# Stepwise mutation of an antibody Fv against a DMP19 domain protein

The target was the DNA mimic protein DMP19 C-terminal domain-containing protein from Gammaproteobacteria.

Target sequence: MAQEYPASYDAVSEKYEAVGFSNLSEKEQAIYTIWWLEAEVNNGGFHQYFWNSSGDHAAFALKSLNNIGATKTASLLQQAIDVAFNGKLPESRLERQNHLKIDEVSKMDKLGDLDSEFYEYSENFYEMLDAYVAK

Starting Fv: VH: QVQLVQSGAEVKKPGASVKVSCKGSGYTFTSDYMHWVRQAPGQRLEWIGEINPKILLVKYNQKFKGRVTLTVDISASTAYMELSSLRSEDTAVYYCARGNYKLKSAFDIWGQGTLVTVSS VL: DVVMTQSPLSLPVTPGEPASISCRSSQSGLYEGDYYNLNWYLQKPGQSPQLLIYGNSNRFSGVPDRFSGSGSGTDFTLKISRVEAEDVGVYYCMQGHVLLKTFGQGTKVEIK

The two are predicted to dock like this:
């Protein structure tokens, strides 16, 4: 039976609004950052993910994907960082936006290929996240 | 030919439930999200929710959370929307629509619509 | 919720004349640059909606080049350079920037 996933996202989102990202537990941070990665890439691709505030947590999302064993998805995110930023994620949203504007047509084409791979959902990283959180 | 074919019109009483089906053909059913949208008479389109048929992930418009359930039968290439505790204001045409990832989830294919009438 | 406001709500046109439909979003600045997840749909009488424009300015396959989309920030426009009889129906903008997809009220285009 399909469910809104991950089950604890609503609670984590409320806590985030109250206390901020740094006061979330590591598992809560993984829930929050992976949920936004999927939501933004699904909605507008890696370009949208990096353009929006969700990209502030891209380094943590990458670490969390590896921690939960979602290595294929982590590889896609790393490749997207390589394409967009030559492997070095900028420290601020403004810097990310400025980098994305450089060679934007070429970057959108290359990120589009990675978006297509992401849309395969070749591993069920939400199932992996749920298992990780339950431990 | 890519198409979405929906089940037929329904007449329901308040408090009942309705389950609308949407069969996809001409594409890989699990490659794109399925969305549900409704249109009450003379009103704007209203997004209900979406389901990822590959990993069975659902996201709902909060307005319908608790009353709507989205499911799929992958082997039948069919999506379902069930709406419970029906009220007269739920009278609408209900559409399924494919969110095409290559078009940044624009709804490129729509079902023909299913009229659900809720009357006492 | 992001509220999409269309104007005009009713647009009688003479065939061969241009038409312009405005769509305004209640939230500004979230997507800057040239990338906007803003779509336009046409619902012809008695039919389901059909996609015309995705990503603000991209015509969907098979859509005639008399249709064009543009805009930025909170203000978006659909233009029809020469209205034809087959263009009658209700036009909806939809924003897809956030999870909760929302549509404008619709603009009914009809031949006068």
């Amino acid at each position: 039976m399909a469910q809104e996933y991950p089950a604890s996202y609503d609670a984590v989102s409320e806590k985030y609004e109250a206390v901020g990202f740094s006061n979330l537990s590591e598992k809560e941070q993984a829930i929050y950052t992976i949920w936004w990665l999927e939501a933004e890439v699904n909605n507008g691709g890696f370009h949208q993910y990096f353009w929006n505030s969700s990209g502030d947590h891209a380094a943590f999302a990458l670490k969390s994907l590896n921690n939960i064993g979602a290595t294929k998805t982590a590889s896609l995110l790393q490749q997207a960082i390589d394409v967009a930023f030559n492997g070095k994620l900028p420290e601020s949203r403004l810097e990310r936006q400025n980098h994305l504007k450089i060679d934007e047509v070429s970057k959108m084409d290359k990120l589009g290929d990675l978006d297509s791979e992401f849309y395969e959902y070749s591993e069920n990283f939400y199932e992996m996240l749920d298992a990780y959180v339950a431990k | 030919q890519v198409q979405l074919v929906q089940s037929g019109a329904e007449v329901k009483k308040p408090g009942a439930s309705v389950k609308v089906s949407c069969k996809g053909s001409g594409y890989t059913f699990t490659s794109d999200y399925m969305h549900w949208v409704r249109q009450a008479p003379g009103q704007r389109l209203e997004w209900i929710g979406e389901i990822n048929p590959k990993i069975l992930l659902v996201k709902y418009n909060q307005k319908f959370k608790g009353r709507v359930t989205l499911t799929v039968d992958i082997s039948a290439s069919t999506a379902y929307m069930e709406l419970s505790s029906l009220r007269s204001e739920d009278t609408a045409v209900y559409y399924c629509a494919r969110g095409n990832y290559k078009l940044k989830s624009a709804f490129d294919i729509w079902g023909q619509g299913t009229l659900v009438t809720v009357s006492s | 919720d992001v509220v999409m406001t269309q104007s005009p709500l009713s647009l009688p046109v003479t065939p061969g004349e241009p038409a312009s439909i405005s769509c305004r979003s209640s939230q500004s600045g979230l997507y800057e640059g040239d990338y906007y997840n803003l779509n336009w749909y046409l619902q012809k009488p008695g039919q389901s909606p059909q996609l015309l424009i995705y990503g603000n300015s991209n015509r969907f396959s098979g859509v005639p080049d008399r249709f064009s989309g543009s805009g930025s920030g909170t203000d978006f426009t659909l233009k029809i350079s020469r209205v034809e009889a087959e263009d009658v129906g209700v036009y909806y903008c939809m924003q897809g920037h956030v999870l909760l997809k929302t549509f404008g009220q619709g603009t009914k285009v009809e031949i006068k």

All structures and outcomes below were predicted by computer, and none was measured in an experiment.

## Step 1: H:Y33F, H:V58T and H:Y101Q

These mutations altered one residue in each heavy-chain CDR (H: and L: mark the sequentially numbered heavy and light chains; target residues have no prefix). The starting Fv could not be placed reliably on the target, so the old residues had no assignable contacts.

Predicted binding improved, and the variant became the running best. H:Phe33 lay against Asn42 and H:Thr58 against Ala2, while H:Gln101 hydrogen-bonded to Asn42 and touched Tyr119. Trimming two tyrosines may have let the loops settle around Asn42, although no single mutation could be credited.

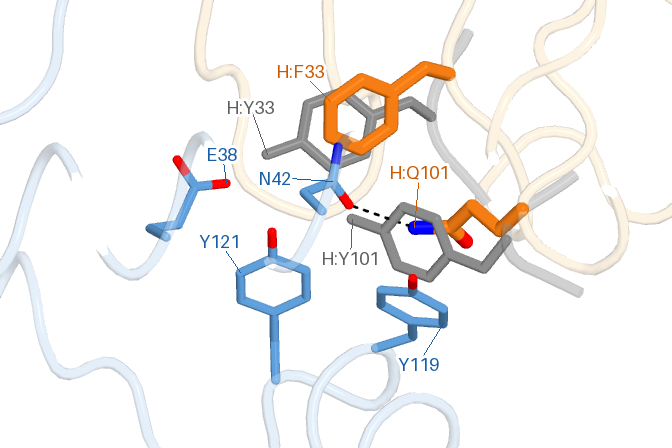
H:Y33F and H:Y101Q near Glu38, Asn42, Tyr119 and Tyr121, with old side chains in gray, new ones in orange and target residues in blue. Throughout, dashed lines are the polar contacts of just the one model drawn; some don't hold up in repeat predictions, and the text doesn't count them.

## Step 2: H:I55Y, L:G29I and L:L99T

H:Ile55 had rested against Tyr121 and L:Leu99 against Trp35, whereas L:Gly29 only grazed Arg93 and Gln97.

Computed binding went down sharply, and the mutations were discarded. No dependable complex remained to explain the loss. Tyrosine may have crowded Tyr121, isoleucine may have restricted CDR-L1, or the small, polar threonine may have covered Trp35 poorly.

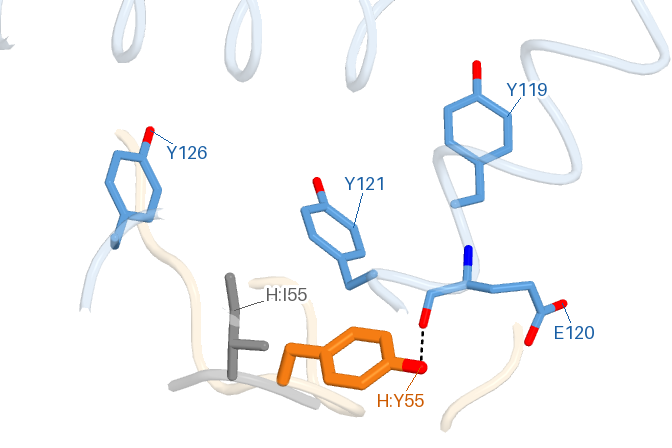
H:I55Y with target Tyr119, Glu120, Tyr121 and Tyr126.

## Step 3: H:S105D, L:L30G and L:E32D

H:Ser105 had hydrogen-bonded to the Asn42 backbone. Both light-chain residues had engaged Trp51, L:Leu30 through a backbone hydrogen bond and L:Glu32 by packing.

Predicted binding was weaker, so the running best stood. The variant's placement was again uncertain. Aspartate cannot replace a hydroxyl as a hydrogen-bond donor, and glycine can loosen a loop, so either could have contributed.

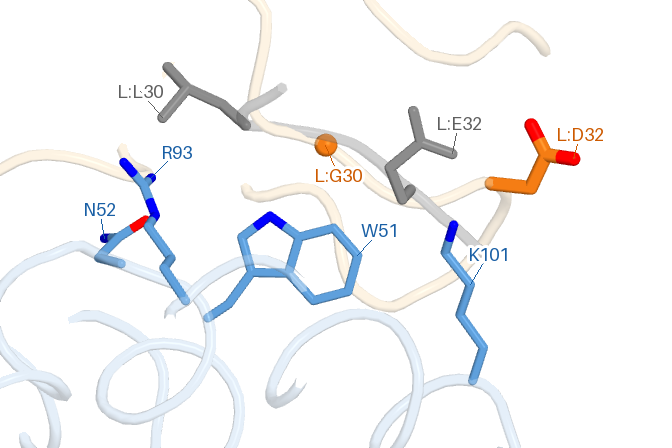
L:E32D and L:L30G, with the variant overlaid on the earlier design's pose, near target Trp51, Asn52, Arg93 and Lys101.

## Step 4: H:F33Y and H:Q101W

This step restored one tyrosine and put tryptophan into CDR-H3. H:Phe33 and H:Gln101 had both contacted Asn42, the latter by a hydrogen bond, and H:Gln101 also touched Tyr119.

The result was a predicted loss, and neither mutation was kept. Like the starting Fv, which also paired H:Tyr33 with an aromatic at H:101, the variant lacked a well-defined binding mode. This suggested limited room around Asn42, without showing which position was responsible.

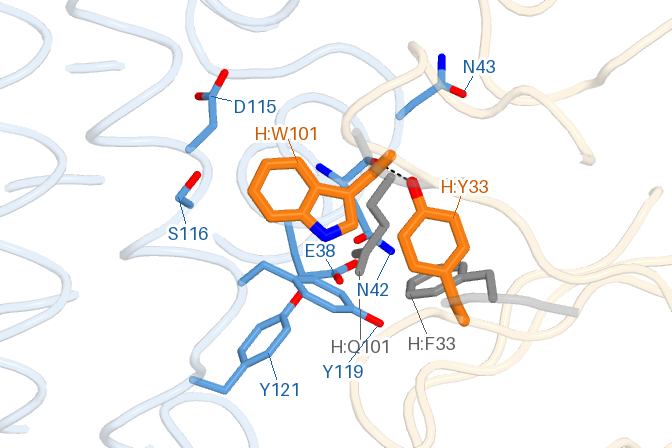
H:F33Y and H:Q101W among target residues including Glu38, Asn42, Asn43, Tyr119 and Tyr121.

## Step 5: H:N52S, H:L56I and L:Y35N

H:Asn52 had brushed Tyr121, and L:Tyr35 had leaned on Met108. H:Leu56 had touched Met1 and shared a main-chain hydrogen bond with Gln3.

Predicted binding was essentially unchanged, and the running best was retained. H:Ser52 made no persistent contact, H:Ile56 touched Ala2, and L:Asn35 still reached Met108. An aromatic ring at L:35 therefore seemed dispensable.

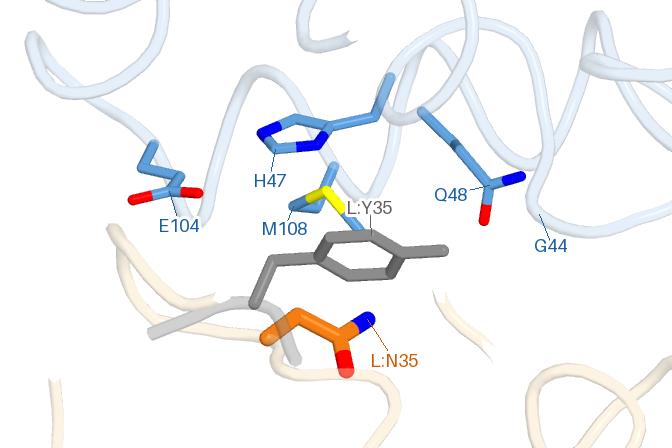
L:Y35N with target Gly44, His47, Gln48, Glu104 and Met108.

## Step 6: L:Y35I and L:V98P

L:Tyr35 had packed against Met108, while L:Val98 in CDR-L3 made only marginal contact with Asn43.

A large predicted gain made this the new running best. The Fv shifted on the target, with L:Pro98 against Trp36, Ala39 and Asn43. L:Ile35 met Trp51, and its backbone hydrogen-bonded to Asn52. Elsewhere, H:Phe33 reached Tyr121, H:Ile55 reached Asn124, and H:Gln62 hydrogen-bonded to Asp10.

Proline stiffens a loop and offers a compact nonpolar ring, which plausibly suited the helical surface beside Trp36. The benefit could, however, have come from either mutation or both.

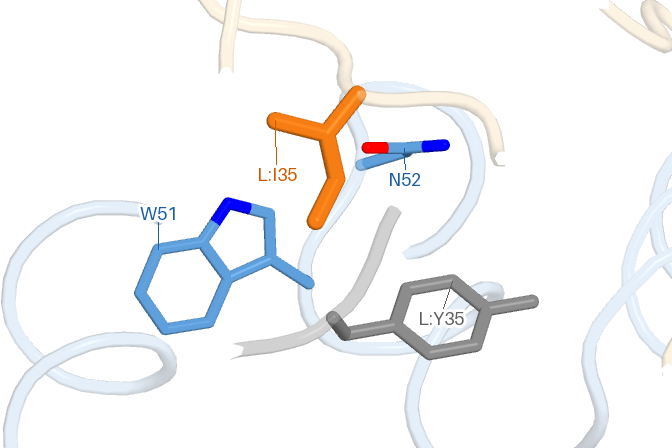
L:Y35I beside target Trp51 and Asn52, with the old binder overlaid on the new pose.

## Step 7: H:S105T, L:Y31F and L:D34E

H:Ser105 had bonded to the Asn42 backbone, and L:Tyr31 had touched Ser53. L:Asp34 had contacted Asn52, hydrogen-bonded to the backbone and side chain of Ser53, and formed a salt bridge with Arg93.

Computed binding stayed about level, and the mutations were not adopted. H:Thr105 bonded to the backbones of Asn42 and Asn43. L:Glu34 kept the aspartate's interactions but came near the similarly charged Glu40. L:Phe31 had no lasting contact, and the bond from H:Gln62 to Asp10 disappeared. Preserving the hydroxyl at H:105 and the acid at L:34 probably limited the effect.

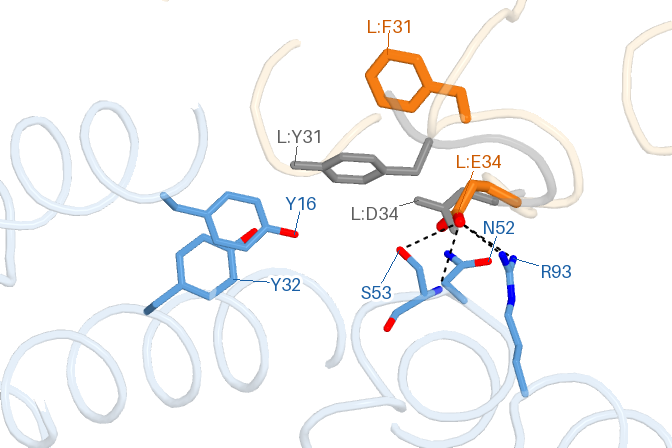
L:D34E and L:Y31F with target Tyr16, Tyr32, Asn52, Ser53 and Arg93.

## Step 8: L:G33N, L:Y36R and L:K101L

L:Tyr36 had hydrogen-bonded to Glu40 and packed against it and Gln48. L:Gly33 had only skimmed Trp51, Asn52, Arg93 and Gln97, and L:Lys101 scarcely reached Asn43.

Predicted binding was greatly reduced, and the variant was dropped. L:Arg36 lay against Gln48 and Trp51 and, despite its opposite charge, did not pair with Glu40. L:Asn33 bonded to Ser53, while L:Leu101 remained peripheral. L:Asp34 lost its hold on Asn52 and the Ser53 backbone, and L:Ile35 left Trp51. Disruption of this CDR-L1 network likely outweighed new packing elsewhere against Glu40 and Glu120.

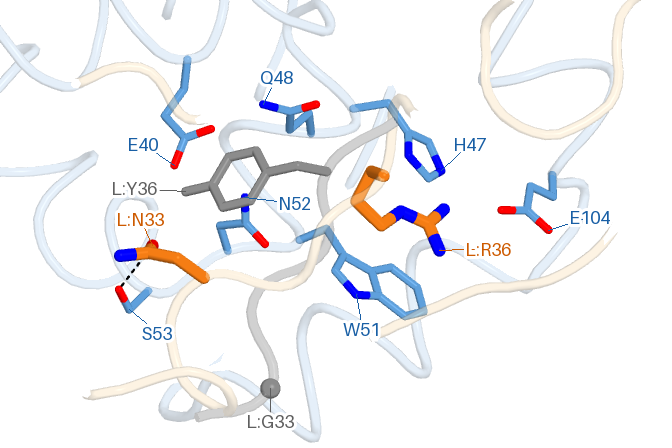
L:Y36R and L:G33N among target residues including Glu40, Gln48, Trp51, Asn52 and Ser53.

## Step 9: H:Q101K, L:D34E and L:I35Y

H:Gln101 had bonded to Asn42 and touched Tyr119. L:Asp34 had engaged Asn52, Ser53 and Arg93, and L:Ile35 had contacted Trp51 and Asn52.

There was no appreciable predicted change, so the running best stayed. H:Lys101 kept Tyr119 but gave up the Asn42 bond. Both light-chain replacements preserved their contacts, with L:Glu34 again near Glu40. H:Lys54 gained a salt bridge to Glu120, perhaps offsetting packing lost by H:Phe33 and H:Ile55. That tyrosine could return to L:35 pointed indirectly to proline as the more important mutation of step 6.

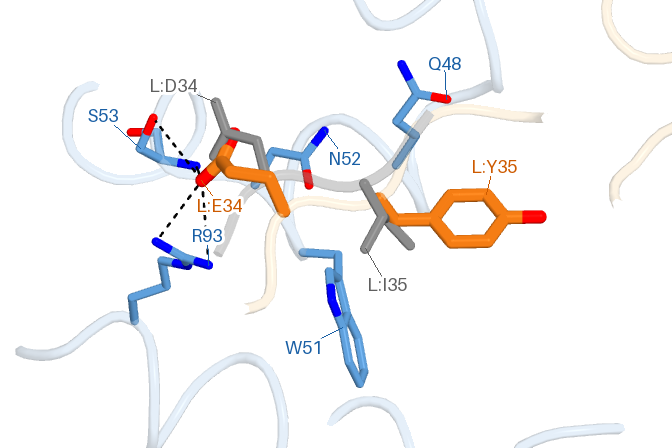
L:D34E and L:I35Y with target Gln48, Trp51, Asn52, Ser53 and Arg93.

## Step 10: H:N52I, L:P98H and L:L99K

H:Asn52 had lightly touched Tyr121. L:Pro98 had covered Trp36, Ala39 and Asn43, and L:Leu99 had spanned Trp35 and Trp36.

Computed binding went down, and nothing was carried forward. H:Ile52 packed against Tyr121, but L:His98 retained only Trp36. L:Lys99 kept Trp35 and formed a salt bridge with Asp10 while losing Trp36. Hydrogen bonds from H:Gln62 and H:Gln101 also vanished. The new charge pair apparently could not compensate for poorer nonpolar coverage of the helix.

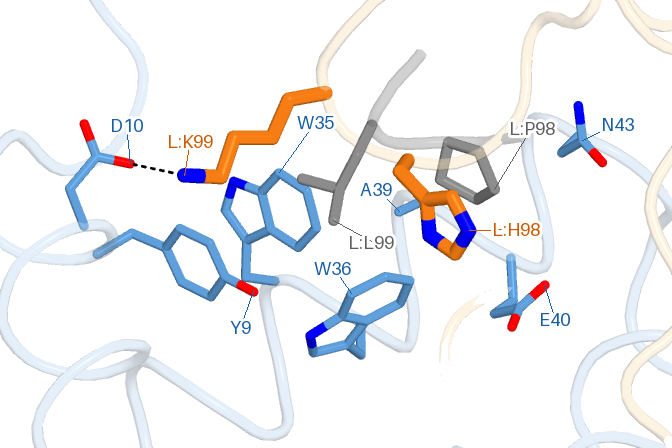
L:P98H and L:L99K among target residues including Asp10, Trp35, Trp36, Ala39 and Asn43.

## Step 11: H:D32H, H:L57V and L:L99I

H:Asp32 had no persistent target contact. H:Leu57 had lain against Tyr5 and Tyr126, and L:Leu99 against Trp35 and Trp36.

Predicted binding was stronger, and all three mutations entered the running best. H:Val57 and L:Ile99 kept the same partners, and H:His32 still had none, so the contacts did not explain the gain. Subtly better packing, or removal of a negative charge from the binder of an acidic target, remained possibilities.

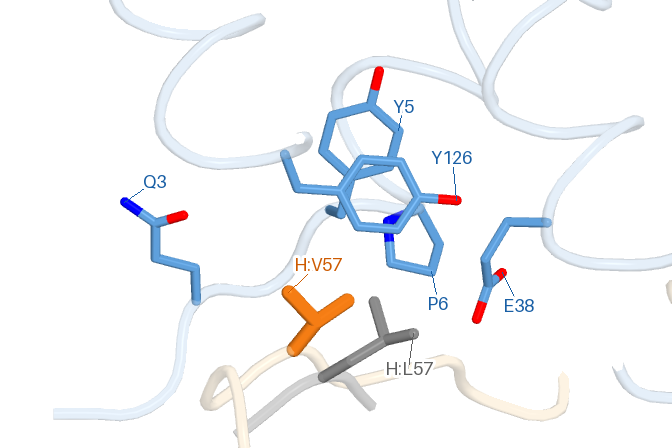
H:L57V with target Gln3, Tyr5, Pro6, Glu38 and Tyr126.

## Step 12: H:N52R, L:P98F and L:I99M

H:Asn52 still only brushed Tyr121. L:Pro98 now sat against Trp35, Trp36 and Ala39, and L:Ile99 touched both tryptophans.

Predicted binding was reduced, leaving the running best in place. H:Arg52 formed a salt bridge with Glu38, but L:Phe98 hardly reached Trp36, L:Met99 held only Trp35, and L:Tyr36 lost its bond to Glu40. Both CDR-L3 replacements were nonpolar, which suggested that this patch required a compact shape as well as hydrophobicity.

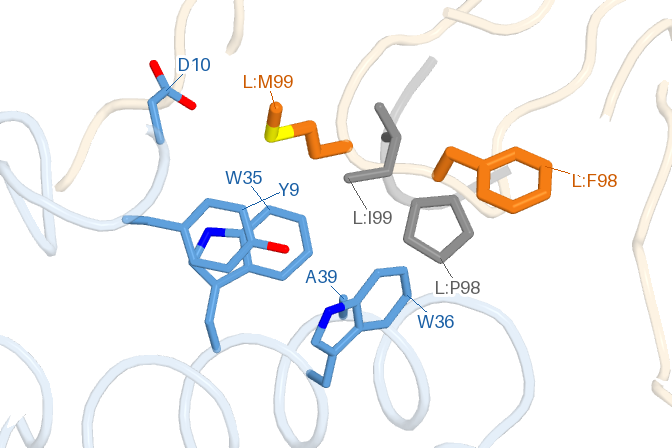
L:P98F and L:I99M with target Tyr9, Asp10, Trp35, Trp36 and Ala39.

## Step 13: H:G99L, L:L38V and L:I99L

Neither H:Gly99 nor L:Leu38 had consistently touched the target, whereas L:Ile99 had covered Trp35 and Trp36.

Computed binding held roughly steady, and the variant was set aside. H:Leu99 and L:Val38 stayed off the interface, and L:Leu99 kept both tryptophans. H:Ser105 gained contact with Asn43, while H:Leu56 lost Met1 and L:Asn37 lost its bond to Gln48. Leucine and isoleucine appeared largely interchangeable at L:99.

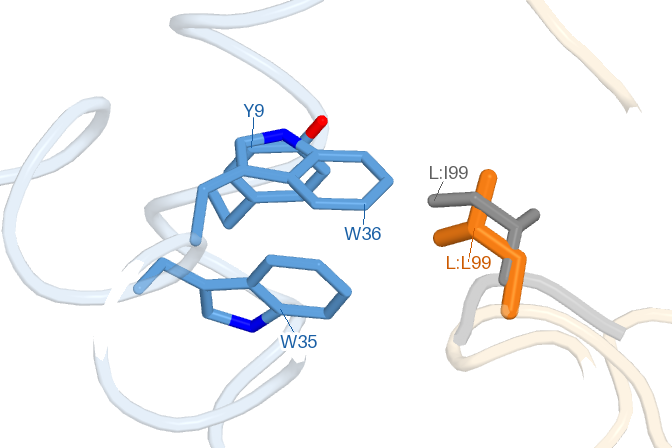
L:I99L with target Tyr9, Trp35 and Trp36.

## Step 14: H:F33S, H:V57L and L:N37S

H:Phe33 had contacted Asn42 and Tyr121, H:Val57 had touched Tyr5 and Tyr126, and L:Asn37 had hydrogen-bonded to Gln48.

Predicted binding was about the same, and the running best was kept. Neither serine made a stable contact. H:Leu57 met Glu38 and Tyr126, and H:Lys54 picked up Tyr121, possibly in compensation. The ring at H:33 and the Gln48 bond thus seemed nonessential in this background.

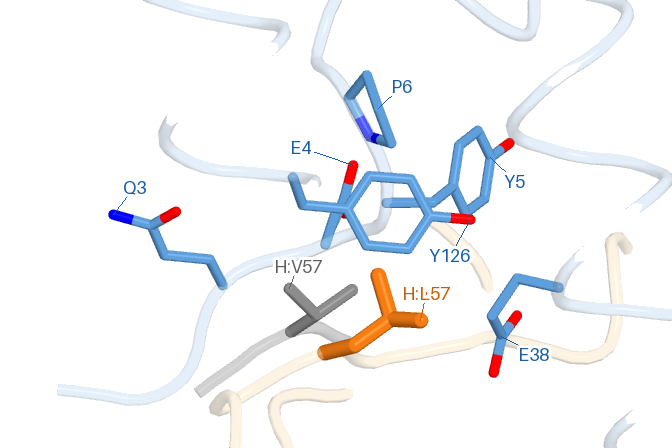
H:V57L with target Gln3, Glu4, Tyr5, Pro6, Glu38 and Tyr126.

## The resulting design and the target's preferences

The best design overall came from step 11, with predicted binding far stronger than at the start. It carried H:D32H, H:Y33F, H:L57V, H:V58T, H:Y101Q, L:Y35I, L:V98P and L:L99I.

Final Fv: VH: QVQLVQSGAEVKKPGASVKVSCKGSGYTFTSHFMHWVRQAPGQRLEWIGEINPKILVTKYNQKFKGRVTLTVDISASTAYMELSSLRSEDTAVYYCARGNQKLKSAFDIWGQGTLVTVSS VL: DVVMTQSPLSLPVTPGEPASISCRSSQSGLYEGDIYNLNWYLQKPGQSPQLLIYGNSNRFSGVPDRFSGSGSGTDFTLKISRVEAEDVGVYYCMQGHPILKTFGQGTKVEIK

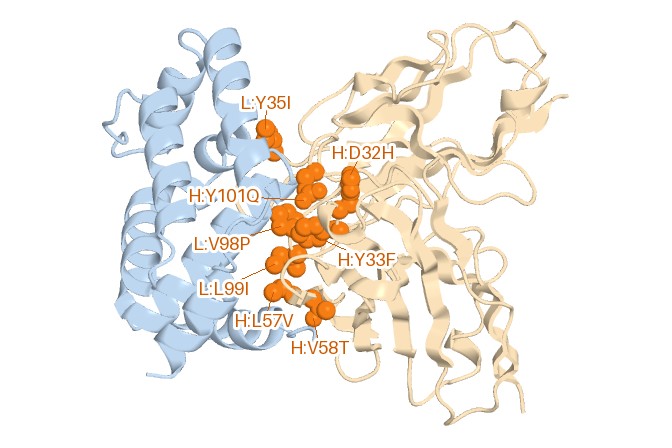
The whole final complex, with the target in pale blue, the binder in pale orange and side chains that differ from the start as orange spheres.

Because mutations came in groups, preferences at single positions remained inferences. The predictions most clearly favored compact nonpolar residues against Trp35, Trp36 and Ala39: proline at L:98 and isoleucine or leucine at L:99. In CDR-L1, they favored glycine at L:33, an acid at L:34 for Ser53 and Arg93, and tyrosine at L:36 for Glu40, while L:35 was permissive.

In the heavy chain, they favored a hydroxyl at H:105 for the Asn42 backbone and a flexible glutamine or lysine at H:101 beside Tyr119. Aliphatic residues at H:55 to H:57 covered Tyr121, Tyr126 and the target's N-terminus. Main-chain bonds to Gln3 and salt bridges from H:Lys59 and H:Lys65 completed that surface, although neither lysine was varied.

The predictions disfavored designs that paired H:Tyr33 with an aromatic at H:101, enlarged L:98 to an aromatic, made L:99 polar or disturbed the CDR-L1 network. New salt bridges did not rescue predicted binding when close packing against Trp35 and Trp36 was given up.